Side-chain replacements in a nanobody against ribosomal protein eL31

The target was the large ribosomal subunit protein eL31 from Thermoplasma: MADETVAQEVIINVPLRDAKASSRKRRADTAVSILRNFVSKKMKIDKGKIWIDPKVSEKIWERGREHIPSKMSVKVIKLEEGTTEIIMP

The starting nanobody, numbered sequentially rather than by an antibody scheme, was: QVQLVEYGGGSVQAGGYLRLSCVASGSIDNIFFMGWYRQAPGKERELVASILRNGNTDYADSVKGRFTISRDNAKNTVYLQMNSLKPEDTAVYYCAARLPGIVGKLYWGQGTQVTVSS

Computed backbone of the complex, before any changes:
């Protein structure tokens, strides 16, 4: 089918260093929450309508749940039906 | 690949009800978005109701309070309960789904006719 449903597509850099304020066991989960919140706020998108590709989550915790990156680049794709996908660039 | 098949269309009198179902098959794990669209003759296809994997629902203003979308993840099925039907609801109804991570791909069923006579 046609790609008319893609309304916007951007690559953004997301700071994740605030996740280090969380307990070591929760840093990865906190980082995913920070990512979702940052995109929601920056792009003015309902957090409940954001889907995060598991490959993004895997990148966040690839060195273990306690050793997350301080920042991360992601591709954000807004769709015409009002949903948003976050994928690796 | 995903296949969507709609069931439950038909003809009813105004004030009546119908329940549509849409069964998804194929590589259907983690379907995030499912929705019902409709297209009346000479009009653009419009989103009628949608449901996300987390349970969030949205409805077009023209059907709020009359239509209810629901989802049975175990059966990979989405339903549209249509109450208080009006002649202006007459259209071909299409089920649609978006697989996560496949940008721009909205999968469509074949459509099912709903006809509401006065």
């Amino acid at each position: 089918m046609a790609d008319e449903t893609v309304a916007q597509e951007v690559i953004i850099n997301v700071p994740l260093r605030d996740a280090k304020a969380s307990s070591r066991k929760r840093r990865a989960d906190t980082a995913v929450s920070i990512l979702r919140n940052f995109v929601s706020k920056k792009m003015k998108i309902d957090k409940g309508k954001i889907w995060i590709d598991p490959k993004v989550s895997e990148k966040i915790w690839e060195r273990g749940r306690e050793h997350i990156p301080s920042k991360m680049s992601v591709k954000v794709i807004k769709l015409e039906e009002g949903t948003t996908e976050i994928i690796m660039p | 690949q995903v296949q969507l098949v709609e069931y439950g269309g038909g003809s009813v009198q105004a004030g009546g009800y119908l329940r549509l179902s849409c069964v998804a098959s194929g590589s259907i794990d983690n379907i995030f978005f499912m929705g019902w669209y409709r297209q009346a003759p000479g009009k653009e296809r419009e989103l009628v109701a949608s449901i996300l994997r987390n349970g969030n629902t949205d409805y077009a203003d023209s059907v709020k309070g009359r239509f209810t979308i629901s989802r049975d993840n175990a059966k990979n099925t989405v339903y549209l309960q249509m109450n208080s039907l009006k002649p202006e609801d007459t259209a071909v109804y299409y089920c649609a789904a978006r697989l996560p991570g496949i940008v721009g791909k909205l999968y469509w069923g074949q459509g099912t006719q709903v006809t509401v006579s006065s």

Every structure and effect described here was predicted by computation, and none was measured in the laboratory.

The first step, N56V in CDR2 of the binder, was predicted to improve binding. The asparagine had only grazed target G48, whereas the valine packed against target K49. A lysine carries a long hydrocarbon stem beneath its charge, which may have suited a small nonpolar neighbour better than an amide. V56 became part of the working design.

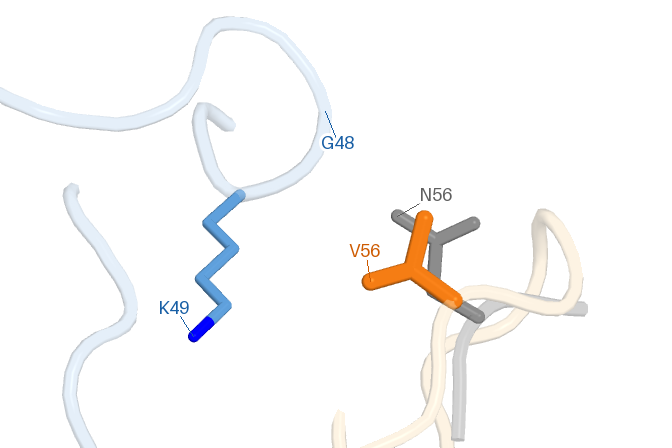
N56V is shown with the old side chain in gray, the new one in orange, and target G48 and K49 in blue. Throughout, dashed lines are the polar contacts of just the one model drawn; only those that persist from model to model count as bonds in the text.

Nearby in CDR2, L52V left predicted affinity about the same. The leucine had rested against target K49 and T83, while the shorter valine only brushed these residues and G48. Contacts from binder K105 and W108 to target A2 and D3 also disappeared. The looser fit seemed tolerable but offered no gain, so L52 stayed.

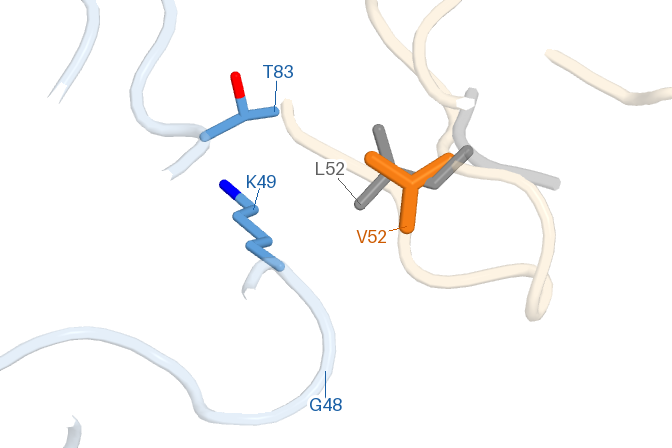
L52V is shown beside target G48, K49 and T83.

The CDR1 replacement F33W was predicted to impair binding severely. The phenylalanine had packed against target E81, and with tryptophan in its place the nanobody could not be positioned with confidence. The larger double ring may not have fitted beside this target loop. The working design kept F33.

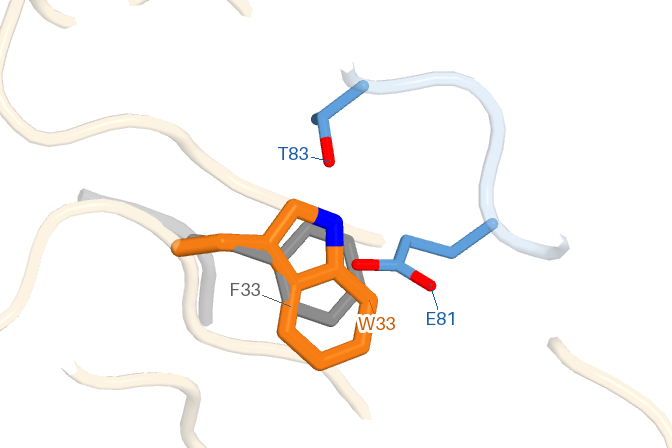
F33W is shown near target E81 and T83.

The next step combined R53S, P100G and K105I, and came out level in the prediction. Neither arginine nor serine at binder position 53 held a steady contact. P100 had lain against target W51, whereas glycine only skimmed W51 and E85; likewise, the packing of K105 on target A2 gave way to a faint touch of isoleucine on A2 and D3. Together these lighter contacts had no evident net cost, but the set was not adopted.

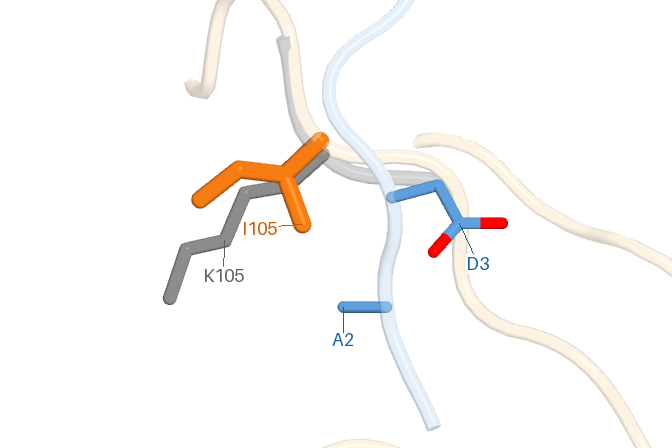
K105I is shown with target A2 and D3.

With P100L in CDR3, predicted affinity decreased sharply. The proline had presented a compact ring to target W51, and the leucine variant had no reliable placement. Since glycine had been tolerated in the preceding combination, the added bulk was a likelier cause than the loss of proline itself. The replacement was discarded.

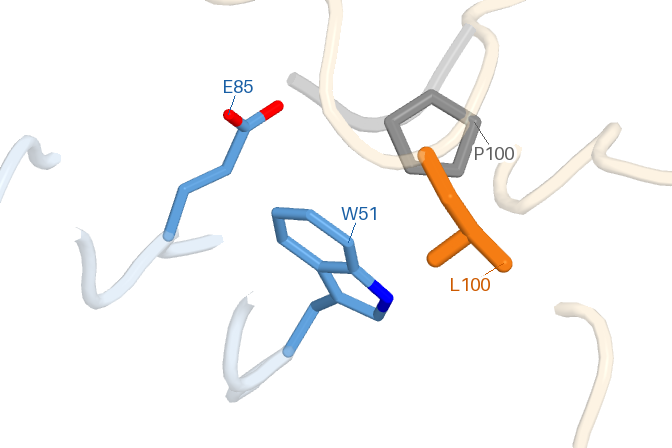
P100L is shown next to target W51 and E85.

At the same position, P100I was predicted to be very harmful. Here too, a complex with proline against target W51 gave way to one too uncertain to interpret. Isoleucine branches closer to the backbone than leucine, yet both fared badly, suggesting that there was little room for a large aliphatic group of either shape. P100 remained.

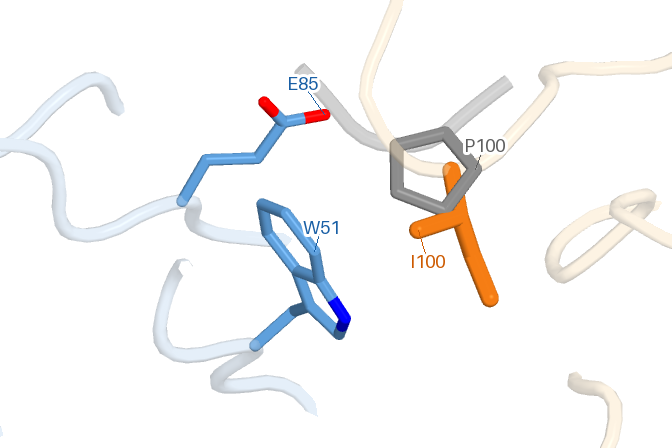
P100I is shown next to target W51 and E85.

Introduced together, D58A, R98Y and L106M were predicted to destabilize the complex greatly. Binder D58 had formed a salt bridge with target K49, and binder L106 had packed against target T5. Binder R98 had paired with target E81, lain against L79 and hydrogen-bonded to T5. The variant yielded no trustworthy arrangement and was dropped. Removing the charges from both salt bridges was a plausible cause, although no single replacement could be blamed.

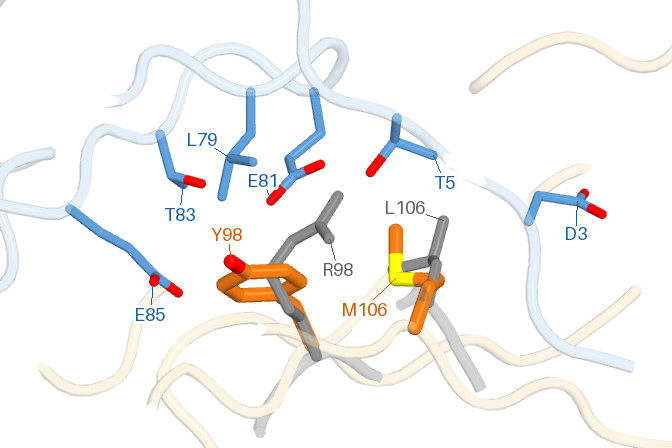
R98Y and L106M are laid onto the earlier design's pose, among target residues including T5, L79 and E81.

Y107R, in CDR3, came out ahead in the prediction. Neither the tyrosine nor the arginine touched the target consistently. Elsewhere, binder G104 gained a backbone hydrogen bond to target T5, while binder V56 lost its packing on target K49 and binder W108 its hydrogen bond to target D3. These shifts did not clearly explain the gain, which may have been indirect. R107 was carried forward.

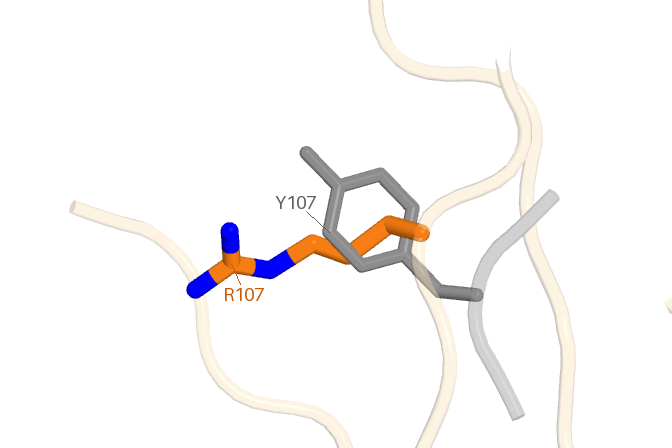
Y107R is shown with no target residue close enough to be drawn.

The replacement I102R was predicted to be harmless, though of no benefit. This CDR3 position had no lasting contact with the target before or after, which probably explained why a charge could stand in for a hydrophobic group. The bond from the binder's G104 backbone to target T5 vanished without apparent penalty. The working design retained I102.

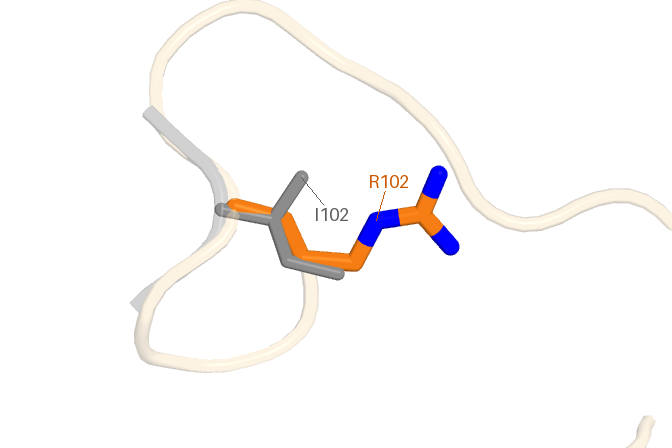
I102R is shown without any target residue in drawing range.

A step joining P100G, I102L and K105I came out behind in the prediction. Glycine kept only a trace of the proline's contact with target W51, and binder position 102 still had no steady partner. At position 105, a marginal contact with target T5 was exchanged for one with A2. Binder V103 gained packing on target E85, and G104 lost its bond to target T5. No one of these changes clearly accounted for the decline, and the set was left aside.

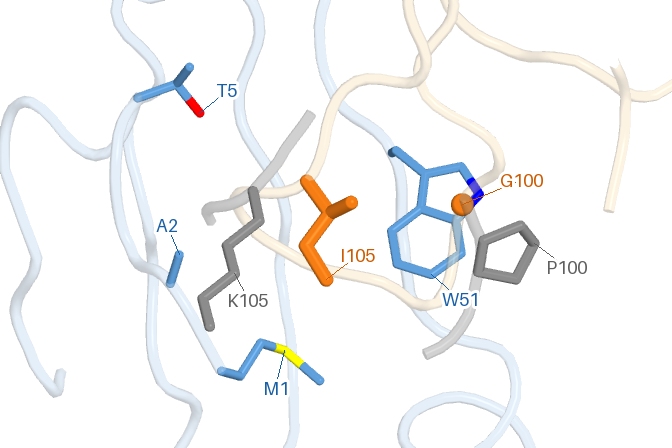
K105I and P100G are shown with target M1, A2, T5 and W51.

When L99Q, P100G and V103I were made together, predicted affinity increased. Binder V103 had packed on target I77 and I87, whereas isoleucine lay across I77, L79 and E85, a largely nonpolar patch on the target's strands. Binder Q99 lightly touched target E85, where leucine had made no steady contact, and G100 sat only loosely by target W51 and E85. The backbone of binder G101 gained a hydrogen bond to target E85, and binder F33 and V56 gained packing on target T83 and G48, respectively. A more flexible loop bearing a larger hydrophobic side chain may have settled more closely, but the contributions could not be separated. All three replacements entered the working design.

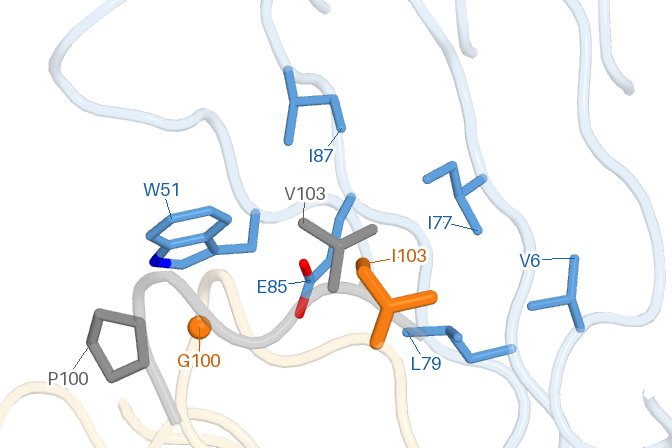
V103I and P100G are shown among target residues including W51, I77, L79 and E85.

In CDR1, F32N was predicted to impair binding greatly. The phenylalanine had spanned target K49, I50, W51 and T83, of which asparagine reached only W51. Binder F33 and R98 also lost their packing on target T83 and E81, respectively. A small polar group apparently could neither cover the surface that the ring had covered nor support the contacts around it. F32 was kept.

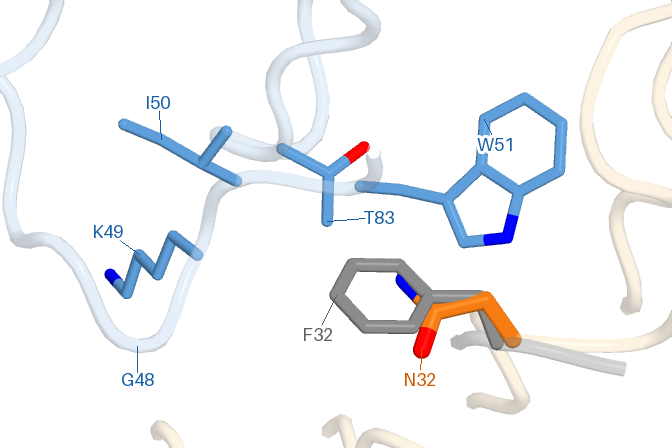
F32N is shown with target G48, K49, I50, W51 and T83.

G101L fell far behind in the prediction. The binder's glycine had hydrogen-bonded through its backbone to target E85, and no dependable binding geometry emerged with leucine. Glycine permits close approaches and backbone angles that other residues disfavor, and either property might have been needed for that bond. The replacement was not taken up.

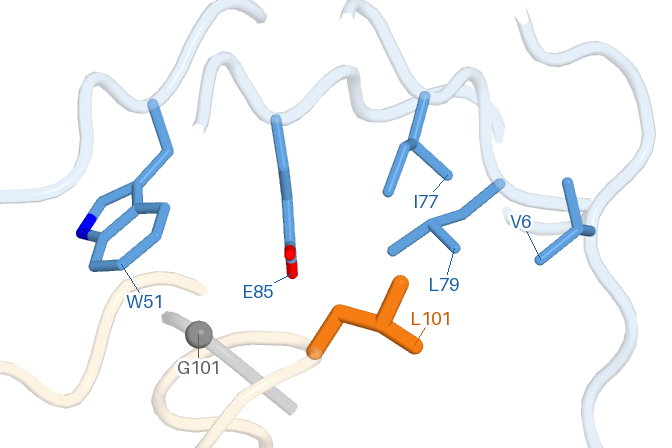
G101L is shown near target V6, W51, I77, L79 and E85.

The CDR1 replacement N30M was predicted to destabilize the complex markedly. In the working design, the asparagine both packed against target W51 and formed a hydrogen bond with it. Methionine held no steady contact, and binder F33 lost its packing on target T83. The short amide appeared to offer the tryptophan a polar partner that a longer, nonpolar chain could not replace, and N30 stayed.

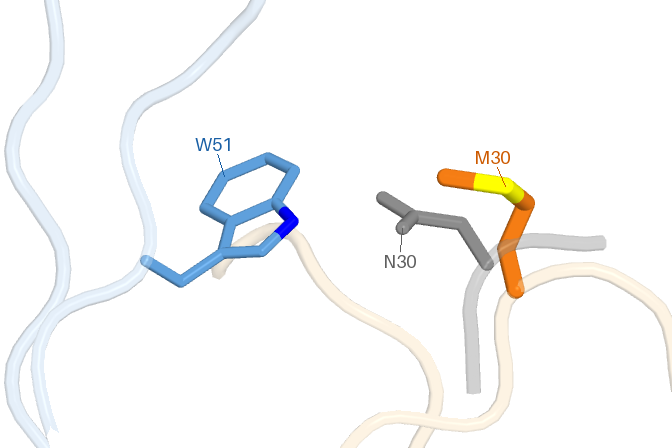
N30M is shown beside target W51.

For the combination of N30I, G55L and I103V, predicted affinity decreased steeply. Isoleucine at binder position 30 lost the hydrogen bond to target W51 and scarcely reached it, while position 55 had no regular contact in either form. Valine at 103 kept target I77 and E85 but gave up L79. Packing from binder F33, V56 and R98 to target T83, G48 and E81, respectively, was also lost. The result was consistent with a need for N30, without isolating it, and the variant was rejected.

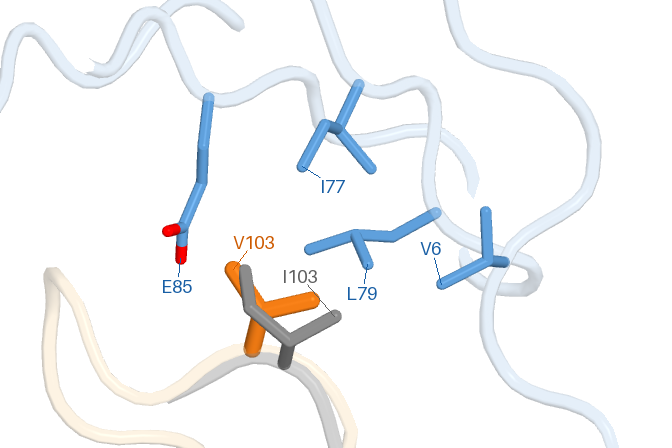
I103V is shown with target V6, I77, L79 and E85.

N30R, L52V and G100S were jointly predicted to be harmful. Arginine did not maintain the asparagine's contacts with target W51, and valine traded the leucine's packing on target K49 and T83 for glancing contacts with G48 and T83. Serine did pack against target W51, and binder K105 gained packing and a salt bridge with target D3. These additions apparently did not make up for the losses, so the working design was unchanged.

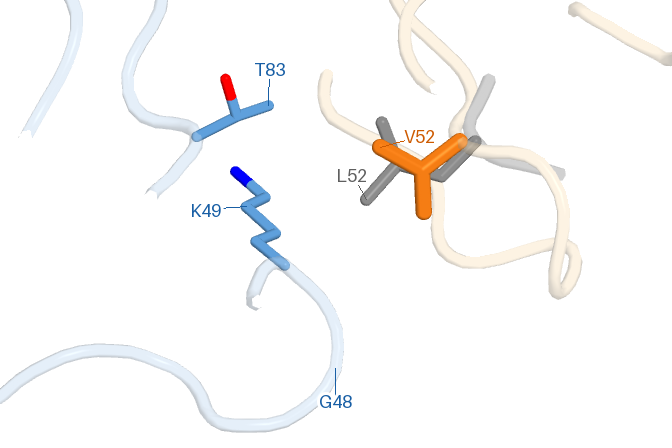
L52V is shown near target G48, K49 and T83.

On its own, R98I in CDR3 was predicted to impair binding severely. The arginine had stretched along target L79 and E81 and formed a salt bridge with the latter, whereas the isoleucine variant could not be reliably placed. As with the earlier combination containing tyrosine here, the result suggested that nonpolar bulk was no substitute for a long, positively charged side chain. R98 was retained.

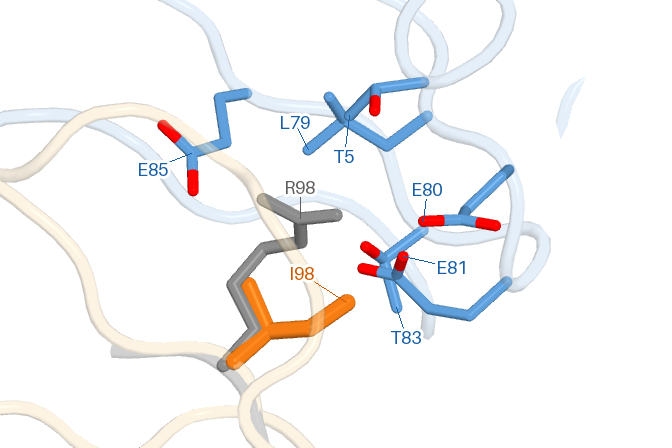
R98I is laid onto the earlier design's pose, among target residues including L79, E80, E81 and T83.

The CDR2 replacement L52Q came out far behind in the prediction. Leucine had packed against target K49 and T83, and glutamine left the position of the nanobody uncertain. Because valine alone had been tolerated on an earlier working design, this site seemed to depend more on nonpolar character than on exact size. L52 was kept.

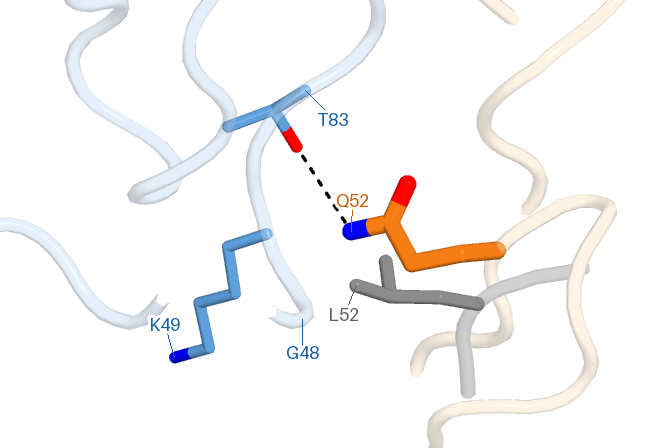
L52Q is shown with target G48, K49 and T83.

The best design overall carried N56V, L99Q, P100G, V103I and Y107R. It came out far ahead of the starting nanobody in the prediction, with moderate confidence in its modelled interface. Its sequence was: QVQLVEYGGGSVQAGGYLRLSCVASGSIDNIFFMGWYRQAPGKERELVASILRNGVTDYADSVKGRFTISRDNAKNTVYLQMNSLKPEDTAVYYCAARQGGIIGKLRWGQGTQVTVSS

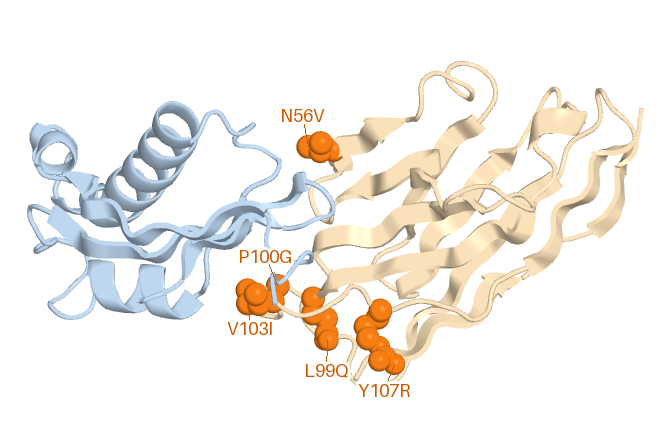
The final complex is shown with the target in pale blue, the binder in pale orange, and side chains that differ from the start as orange spheres.

Taken together, the predictions favored a binder that met target W51 with a hydrogen-bonding asparagine at position 30 and a broad phenylalanine ring at 32. They favored phenylalanine over tryptophan at binder position 33, beside target E81 and T83, and modest aliphatic side chains at 52 and 56, by the target's G48 and K49 loop. Binder N54 hydrogen-bonded to the backbone of that loop but was never varied. Complementary charges paired binder R98 with target E81 and binder D58 with target K49, although only R98 was tested alone.

In CDR3, the predictions favored a small or compact residue at 100, glycine at 101 for the backbone bond to target E85, and isoleucine at 103 over target I77 and L79, the last of these gaining only in company with Q99 and G100. Arginine was preferred to tyrosine at binder position 107, for reasons the contacts left open. The changes to avoid in the binder were added bulk at 33, 100 or 101, polar amides at 32 or 52, and the loss of either the asparagine at 30 or the arginine at 98.